Side-chain replacements in a minibinder against an Actinomycetota protein

A tryptophan on a β-strand is the most distinctive residue of this site on the target, an unannotated protein from Actinomycetota. It shares the surface with a phenylalanine, a leucine and several charged side chains. Every structure and outcome described here was computed, and none came from a binding experiment.

The target sequence, which may be one domain of the protein: MPGWRPLFVTDDEGTAGTLGDVASLRLFARAREIAGTGAADVPGATVDEVVAEAVRRFGPDFAELLASCRIWLNGEAVSGSTAVTDKDEVAVLPPVSGGCR

The starting design, a helical minibinder of 84 residues: DDIKFAIKVFKKARRRFKRHPAPPRIQRLFRRAQRLYNRAIRLHRLVRANPGDKRLRKMLENAIDKALAILVIVIEWFMKHHHQ

Modelled complex:
């Protein structure tokens, strides 16, 4: 038999389930253009999860852009495993489009 | 909102300069970002005074985008060169 008890319903979370806290996603420059918005609320418990949900929402062009973007949490460069809450801001920061010369 | 985020990032870059020396190229980039940042602050006040002016909103967006793009370069330089 399993060493840990099987899932049992603790019941009380029947409301919409874990609606999940959503992080504030901020989109700048090309990321804003592809997404069609400069801001969105996106579920996820980590930076990686928030980014994955953003990709699902905004599509393959957004996913392609991310390869050249920096992802910051509350104005700081972070790893993808960093935890995110509904009080956090995840920013997608495309590079300088450079080539003016 | 976008301006509050830009303020946070600008302050972070400024703190990095206080802690560590940077080469002239990075100093020049930061000064350019600072000019764009100051422009964004002025435009933000104009947008608040003229909430229906879409041209001002686009000018503010552009100033913020450009300042942030440069600040990313500056902060990445500090991250690469200061791994104590």
């Amino acid at each position: 038999m399993p060493g840990w008890r099987p899932l049992f319903v603790t019941d009380d979370e029947g409301t919409a389930g874990t609606l999940g806290d959503v992080a504030s996603l901020r989109l700048f420059a090309r990321a804003r253009e592809i997404a069609g918005t400069g801001a969105a609320d996106v579920p996820g418990a980590t930076v990686d999860e928030v980014v994955a949900e953003a990709v699902r929402r905004f599509g393959p062009d957004f996913a392609e852009l991310l390869a050249s973007c920096r992802i910051w949490l509350n104005g700081e460069a972070v790893s993808g495993s960093t935890a995110v809450t509904d009080k956090d801001e995840v920013a997608v920061l495309p590079p300088v489009s450079g080539g003016c010369r | 909102d976008d301006i509050k985020f830009a303020i946070k990032v600008f302050k972070k870059a400024r703190r990095r300069f206080k802690r560590h020396p940077a080469p002239p190229r990075i100093q020049r980039l930061f000064r350019r970002a600072q000019r764009l940042y100051n422009r964004a602050i002025r435009l933000h006040r104009l947008v608040r005074a003229n909430p229906g002016d879409k041209r001002l909103r686009k000018m503010l967006e552009n100033a913020i985008d450009k300042a942030l793009a440069i600040l990313v370069i500056v902060i990445e330089w500090f991250m690469k060169h200061h791994h104590q």

The starting binder met the target with helices 1 and 3. Binder D2, F5, I64 and L68 gathered around target F28, while binder V9, V72 and I75 lay against the tryptophan, target W72. Salt bridges joined binder D2 to target R26, binder K8 to target E89, binder K12 to target E76, and binder E61 and D65 to target R32. The binder had its own E76, which paired with target R70. Each variant was made from the running best, initially this design, and compared with it. All replacements were in the binder.

Variant 1. K80→A scored about level with the starting design. Neither the lysine nor the alanine, late in helix 3, kept up a contact with the target, which probably explains why the charge was dispensable. Binder I73 lost its contact with target V96 at no evident cost. The replacement was not kept.

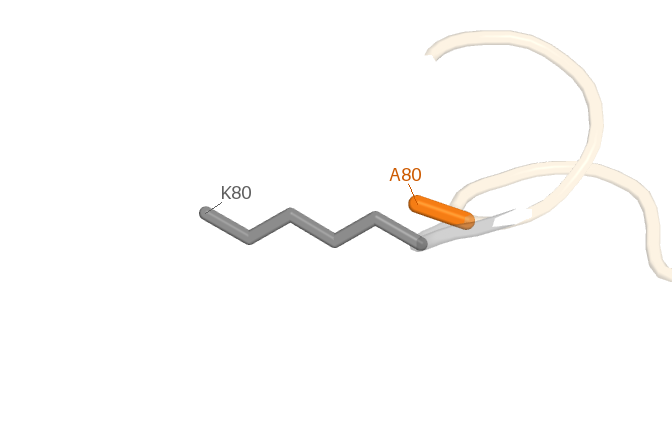
K80→A, with the old side chain in gray and the new in orange; target residues, blue in the close-ups, are here too distant to be drawn. Each close-up shows one of several predicted models, with close polar atoms joined by dashes; the text goes by what most predictions agree on, which may be fewer bonds.

Variant 2. V9→A + E61→D + D65→L + A69→L was disfavored by the calculation and dropped. Binder D65 had formed a hydrogen bond to the backbone of target A29 and a salt bridge with target R32. Leucine can do neither, and rested against target F28 and V96 instead. Binder A9 only grazed target W72, where valine had packed, while binder L69 reached target P95 as well as V96, and binder D61 retained the bridge to target R32. The lost polar bonds and the smaller side chain at position 9 are both plausible causes, but they were not tested separately.

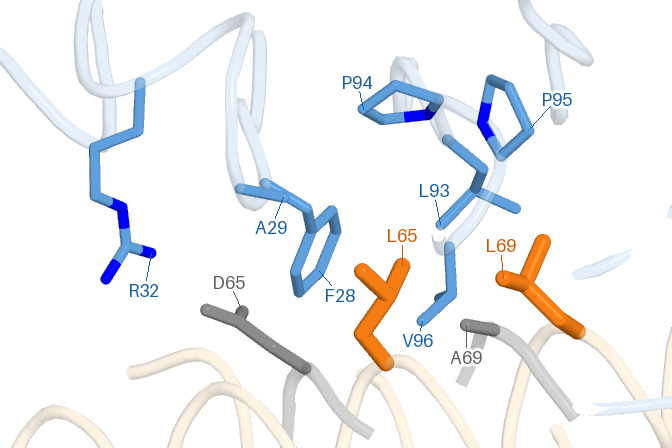
D65→L + A69→L, shown with target residues including F28, A29, R32, P95 and V96.

Variant 3. F5→L scored above the starting design and became the running best. The phenylalanine in helix 1 had touched target F28, G75, A91 and L93, whereas leucine kept only F28. Binder K8 gained a hydrogen bond to the backbone of target N74, and binder I73 parted from target V96. The smaller side chain may have let helix 1 settle more comfortably against the target loop. A residue that touches more of the target does not necessarily fit better.

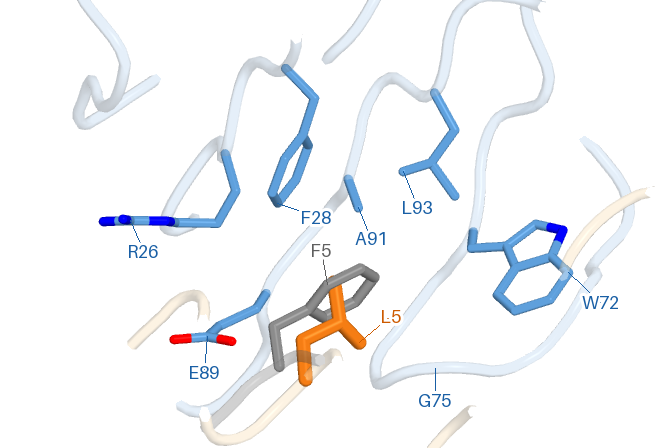
F5→L among target residues including F28, G75, A91 and L93.

Variant 4. E61→D made no appreciable difference and was not retained. Aspartate is one methylene shorter than glutamate, and from this position in helix 3 it still touched target R32 but no longer formed the salt bridge. That bridge seemed expendable here, perhaps because binder D65 paired with the same arginine.

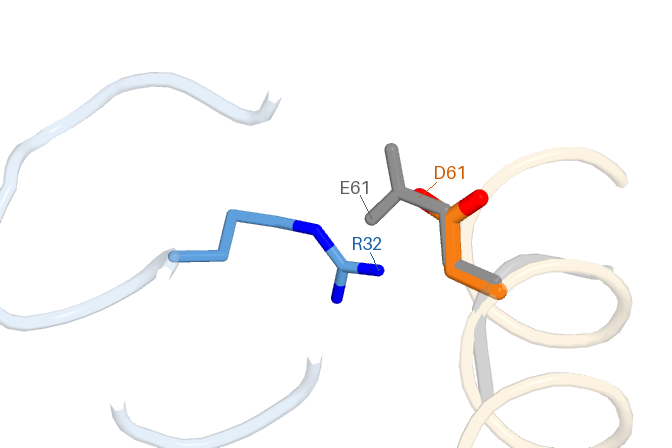
E61→D beside target R32.

Variant 5. With D2→I, the design scored on a par with the running best, which stayed as it was. Isoleucine at the start of helix 1 gave up the salt bridge with target R26 but remained against target F28. A nonpolar side chain beside that aromatic ring may have made up for the lost charge pair.

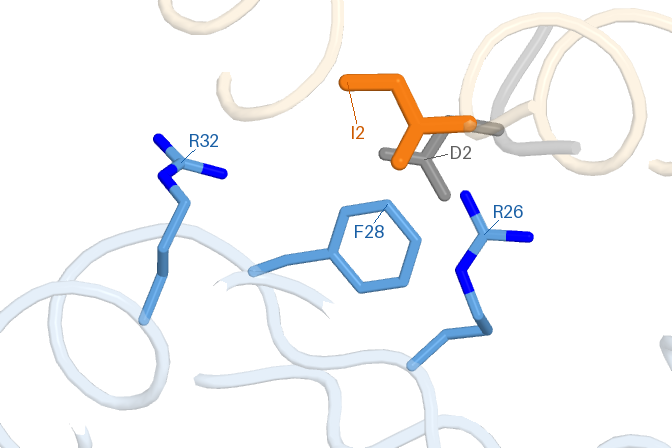
D2→I with target R26, F28 and R32.

Variant 6. The calculation was indifferent to I75→V, so isoleucine stayed. Both β-branched side chains reached target W72 from helix 3, suggesting that the extra carbon of isoleucine added little there.

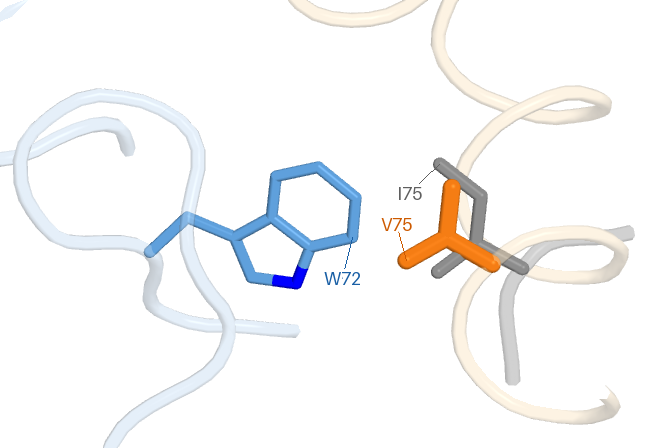
I75→V next to target W72.

Variant 7. D1→S was favored by the calculation and carried forward. The aspartate at the binder's N-terminus had only brushed target E89, and serine made similarly faint contact with target R26 and E89. Such light contacts do not explain the gain well, although removing a negative charge near the glutamate may have eased some repulsion.

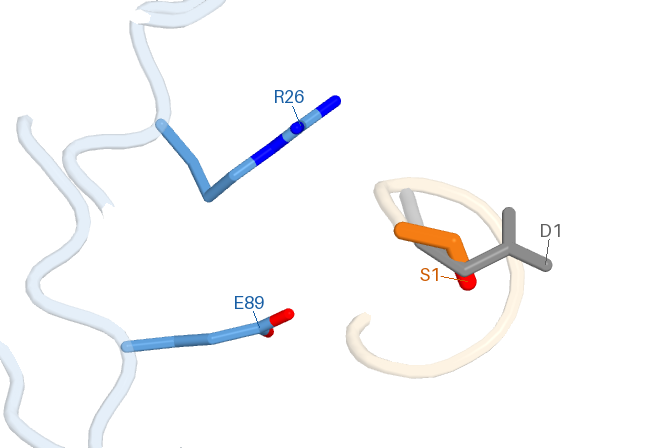
D1→S with target R26 and E89.

Variant 8. I7→T + F17→M + N50→D + A67→L scored above the running best, and all four replacements were kept. Positions 7 and 17 lay in helix 1, position 50 in a loop and position 67 in helix 3. None held a lasting contact with the target before or after. Binder K8 lost its packing against target N74 while keeping the hydrogen bond, which hardly accounts for a gain. An effect on the binder's own fold is possible, but no single replacement can be credited.

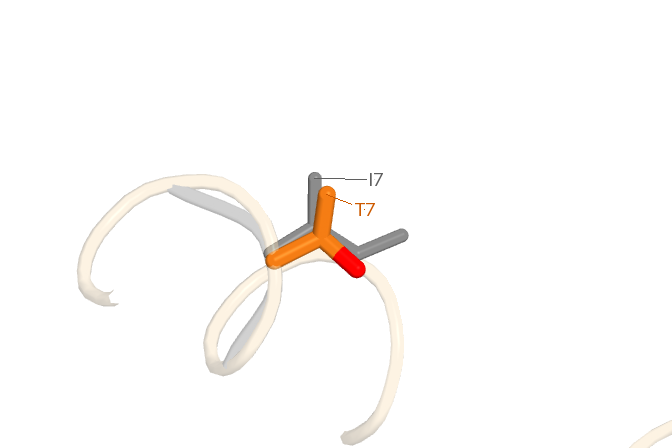
I7→T, with no target residue near enough to be drawn.

Variant 9. K80→A, tried again on the new running best, came out about even with it. Position 80 still did not engage the target with either side chain, and the lysine was left in place.

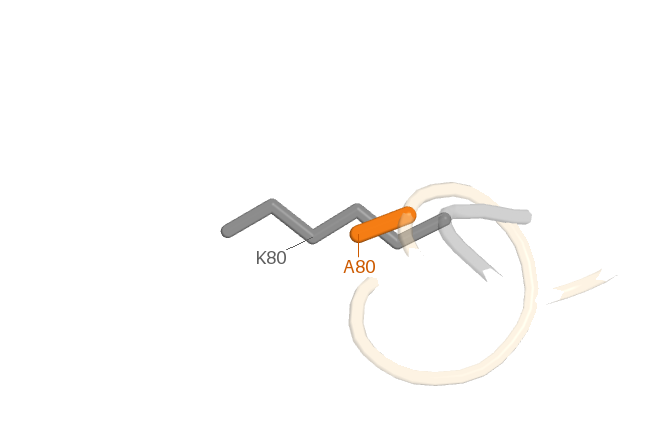
K80→A, with no target residue within drawing range.

Variant 10. K11→R was neither favored nor disfavored, and was not adopted. This replacement in helix 1 conserved the positive charge, and the broader guanidinium group of arginine found no stable partner on the target, just as lysine had found none.

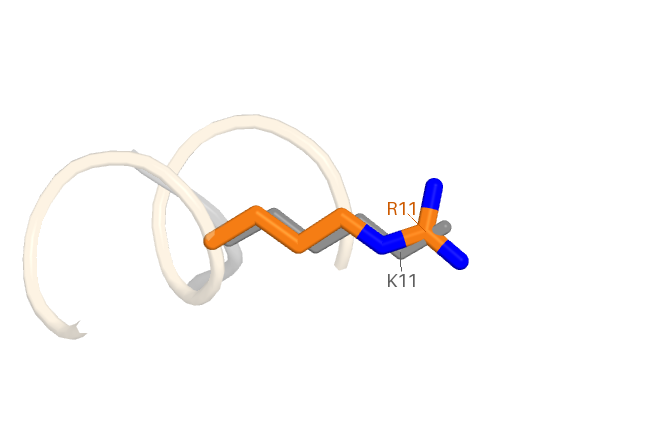
K11→R, too far from the target for any of its residues to appear.

Variant 11. I73→P scored below the running best and was discarded. Neither residue had a persistent target contact, but proline lacks the backbone NH needed for helical hydrogen bonding and probably distorted helix 3. In keeping with that reading, neighboring binder V72 lost contact with target R70, and binder K12 lost its hydrogen bond to the backbone of target G75.

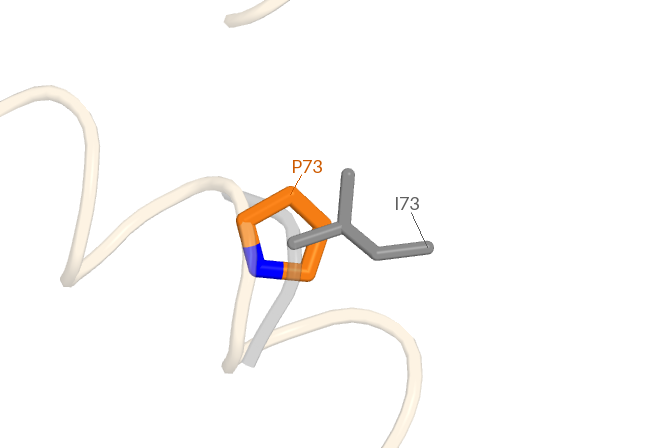
I73→P, with no target residue close enough to show.

Variant 12. L5→F + A49→K + R57→E + N62→K scored far below the running best and was not kept. The restored phenylalanine spread across target R26, F28, G75 and A91. Meanwhile binder K8 lost its hydrogen bond to target N74, and binder D65 its contact with target F28. The other replacements, in helices 2 and 3, altered charge at positions that did not engage the target. Variant 3 makes the phenylalanine a likely contributor, though it need not explain the whole drop.

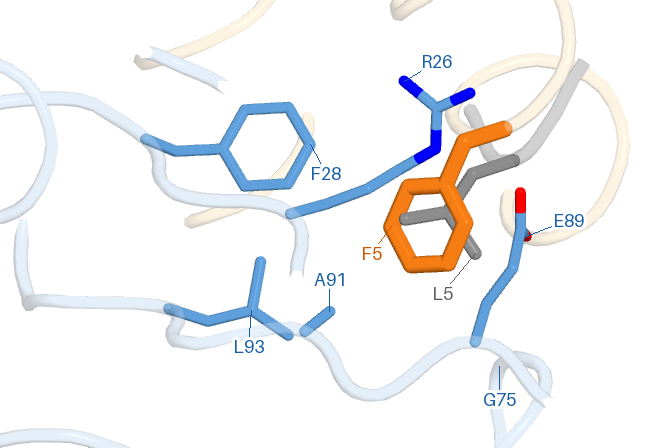
L5→F among target residues including R26, F28, G75 and A91.

Variant 13. The calculation strongly disfavored K8→Q + E61→D + L68→W + E76→D, and the set was dropped. The binder could not be placed reliably on the target, so only the old contacts can be described. Binder L68 had sat against target F28 and L93, where tryptophan may have been too bulky. Binder K8 had bonded to the backbone of target N74, and binder E61 and E76 had paired with target R32 and R70, respectively. E61→D alone had been tolerated, but the blame cannot be divided among these replacements.

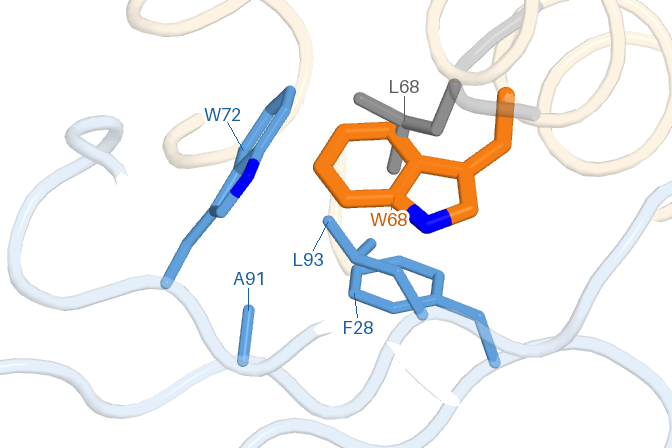
L68→W with target F28, W72, A91 and L93.

Variant 14. E76→W scored below the running best, so the binder kept its glutamate. Tryptophan still lay against target R70 from helix 3, but the salt bridge was gone. Aromatic rings can stack well on arginine, yet here that contact apparently did not make up for an opposite charge.

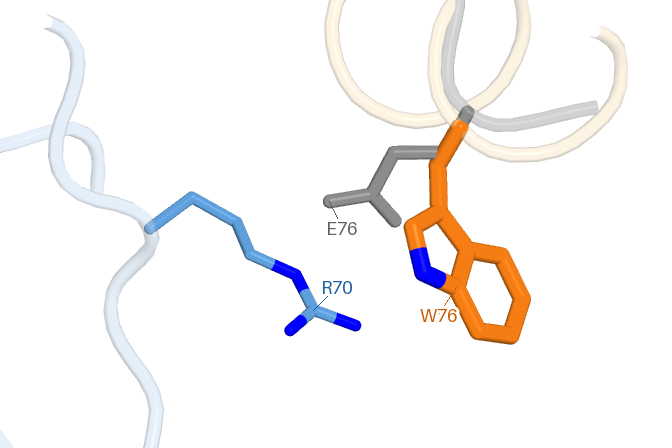
Binder E76→W beside target R70.

Variant 15. V9→E was heavily disfavored and went no further. Valine in helix 1 had rested on target W72, and glutamate touched both W72 and G75 of the target. Contact was therefore preserved, and the likely problem was chemical: a carboxylate tucked against a ring and a glycine gives up water without gaining a positive partner.

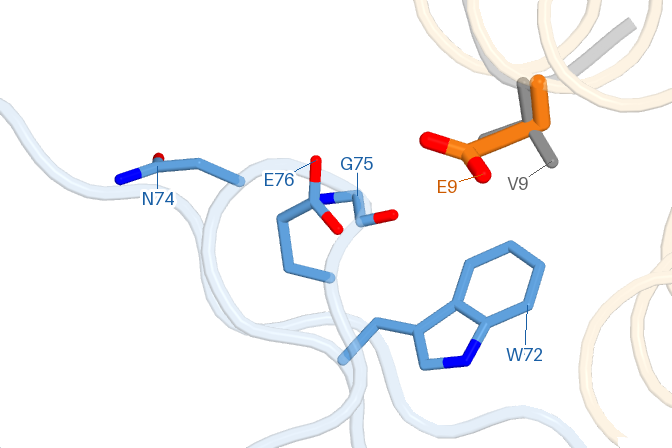
V9→E with target W72, N74, G75 and E76.

Variant 16. Together, S1→D + K11→R + E61→Q + K80→A scored far below the running best, and none was retained. Binder Q61 stayed against target R32 but, being neutral, lost the salt bridge. S1→D undid the favored replacement of variant 7, and its faint contact moved from target E89 to target R26. The other two made no stable target contact and had been neutral alone. The charge changes at positions 1 and 61 are reasonable suspects, but the contacts do not explain so large a fall, since variant 4 lost the same bridge without penalty.

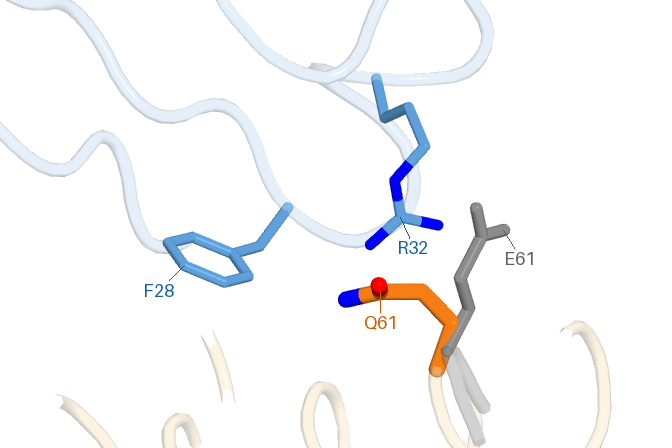
E61→Q with target F28 and R32.

Variant 17. D2→N was disfavored by the calculation, and aspartate stayed. Asparagine kept the contact with target F28 and lost the salt bridge with target R26. Isoleucine had done the same without cost in an earlier running best, so the bridge cannot be the whole explanation. Perhaps this position benefits from either a negative charge or a nonpolar surface, and asparagine supplied neither.

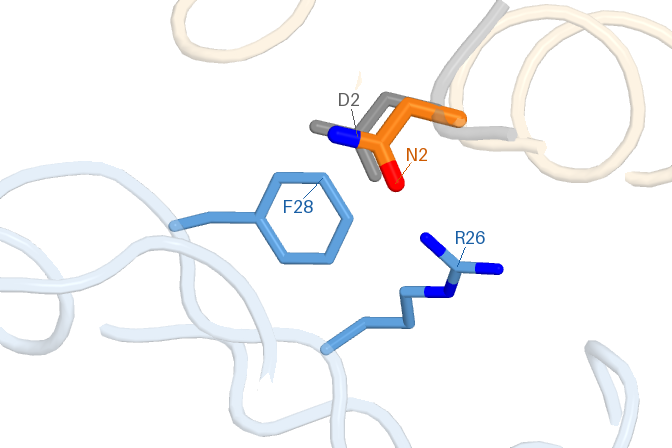
D2→N beside target R26 and F28.

Variant 18. L5→F on its own scored below the running best, and leucine was retained. The ring again added contacts with target G75 and A91, while binder K8 lost its hydrogen bond to target N74 and binder D65 left target F28. This mirrored variant 3 and supported the idea that bulk here disturbs neighboring interactions. The drop was smaller than in variant 12, implying that the other replacements there had added to the loss.

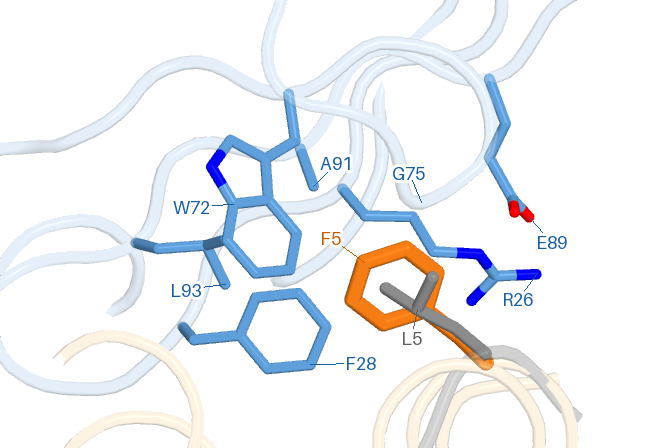
L5→F with target residues including F28, W72, G75 and A91.

Variant 19. I75→D scored above the running best and was carried forward. Isoleucine had packed against target W72, whereas aspartate only skimmed target W72 and A77. The contacts offer no clear reason for the gain. Given the neutral result for valine, position 75 may lie on a solvent-exposed rim where nonpolar packing matters little.

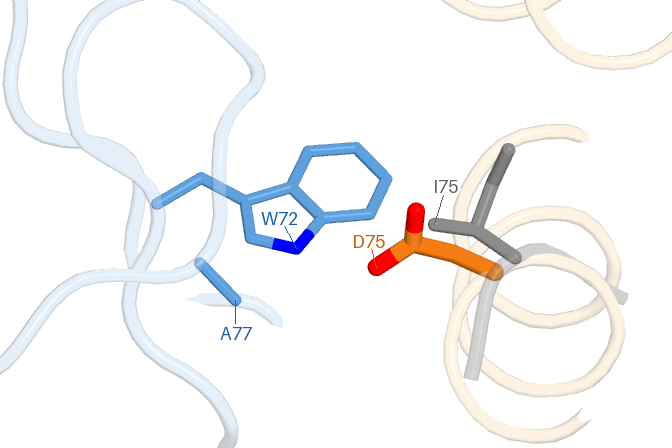
I75→D with target W72 and A77.

The best design overall was variant 19, which carried D1→S + F5→L + I7→T + F17→M + N50→D + A67→L + I75→D. It scored far above the starting design, and its interface was predicted with confidence.

Its sequence: SDIKLATKVFKKARRRMKRHPAPPRIQRLFRRAQRLYNRAIRLHRLVRADPGDKRLRKMLENAIDKLLAILVIVDEWFMKHHHQ

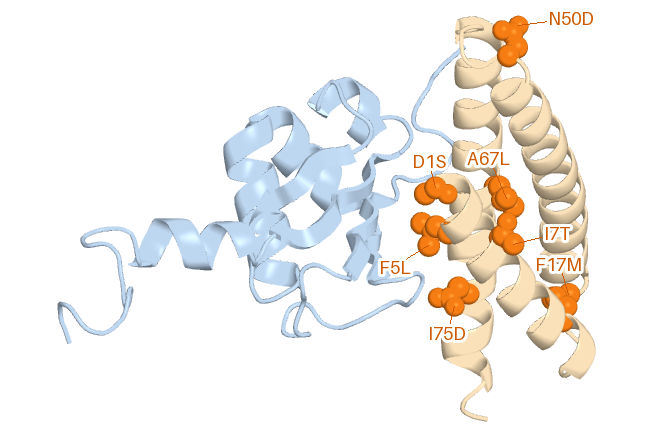
The whole final complex, with the target in pale blue, the binder in pale orange and the side chains that differ from the start as orange spheres.

The predictions favor a binder that covers target F28, W72 and L93 with moderately sized aliphatic side chains. In the final model, binder L5, I64 and L68 met target F28, binder V9 and V72 met target W72, and binder L68 and V72 shared target L93. Binder A69 and M79 extended the surface to target V96 and A77, respectively. The best-supported choices are leucine over phenylalanine at position 5 and valine over glutamate at position 9. Positions 64, 72 and 79 were never varied, so their roles rest on modelled contacts alone.

Around that center, the favored designs have complementary polar groups. Binder E76 paired with target R70, and binder E61 and D65 with target R32, with D65 also bonding to the backbone of target A29. Binder K8 and K12 bonded to the target backbone at N74 and G75, and K12 also paired with target E76. Aspartate or isoleucine suited binder position 2, which in the final model touched target F28 without bridging to target R26. Serine was preferred to aspartate at position 1, and aspartate to isoleucine at position 75.

For predicted binding, the replacements to avoid are an acid at binder position 9, phenylalanine at 5, asparagine at 2, proline at 73 and tryptophan in place of the acid at 76. Leucine at 65 and tryptophan at 68 also deserve caution, although each was disfavored only in combination with other replacements.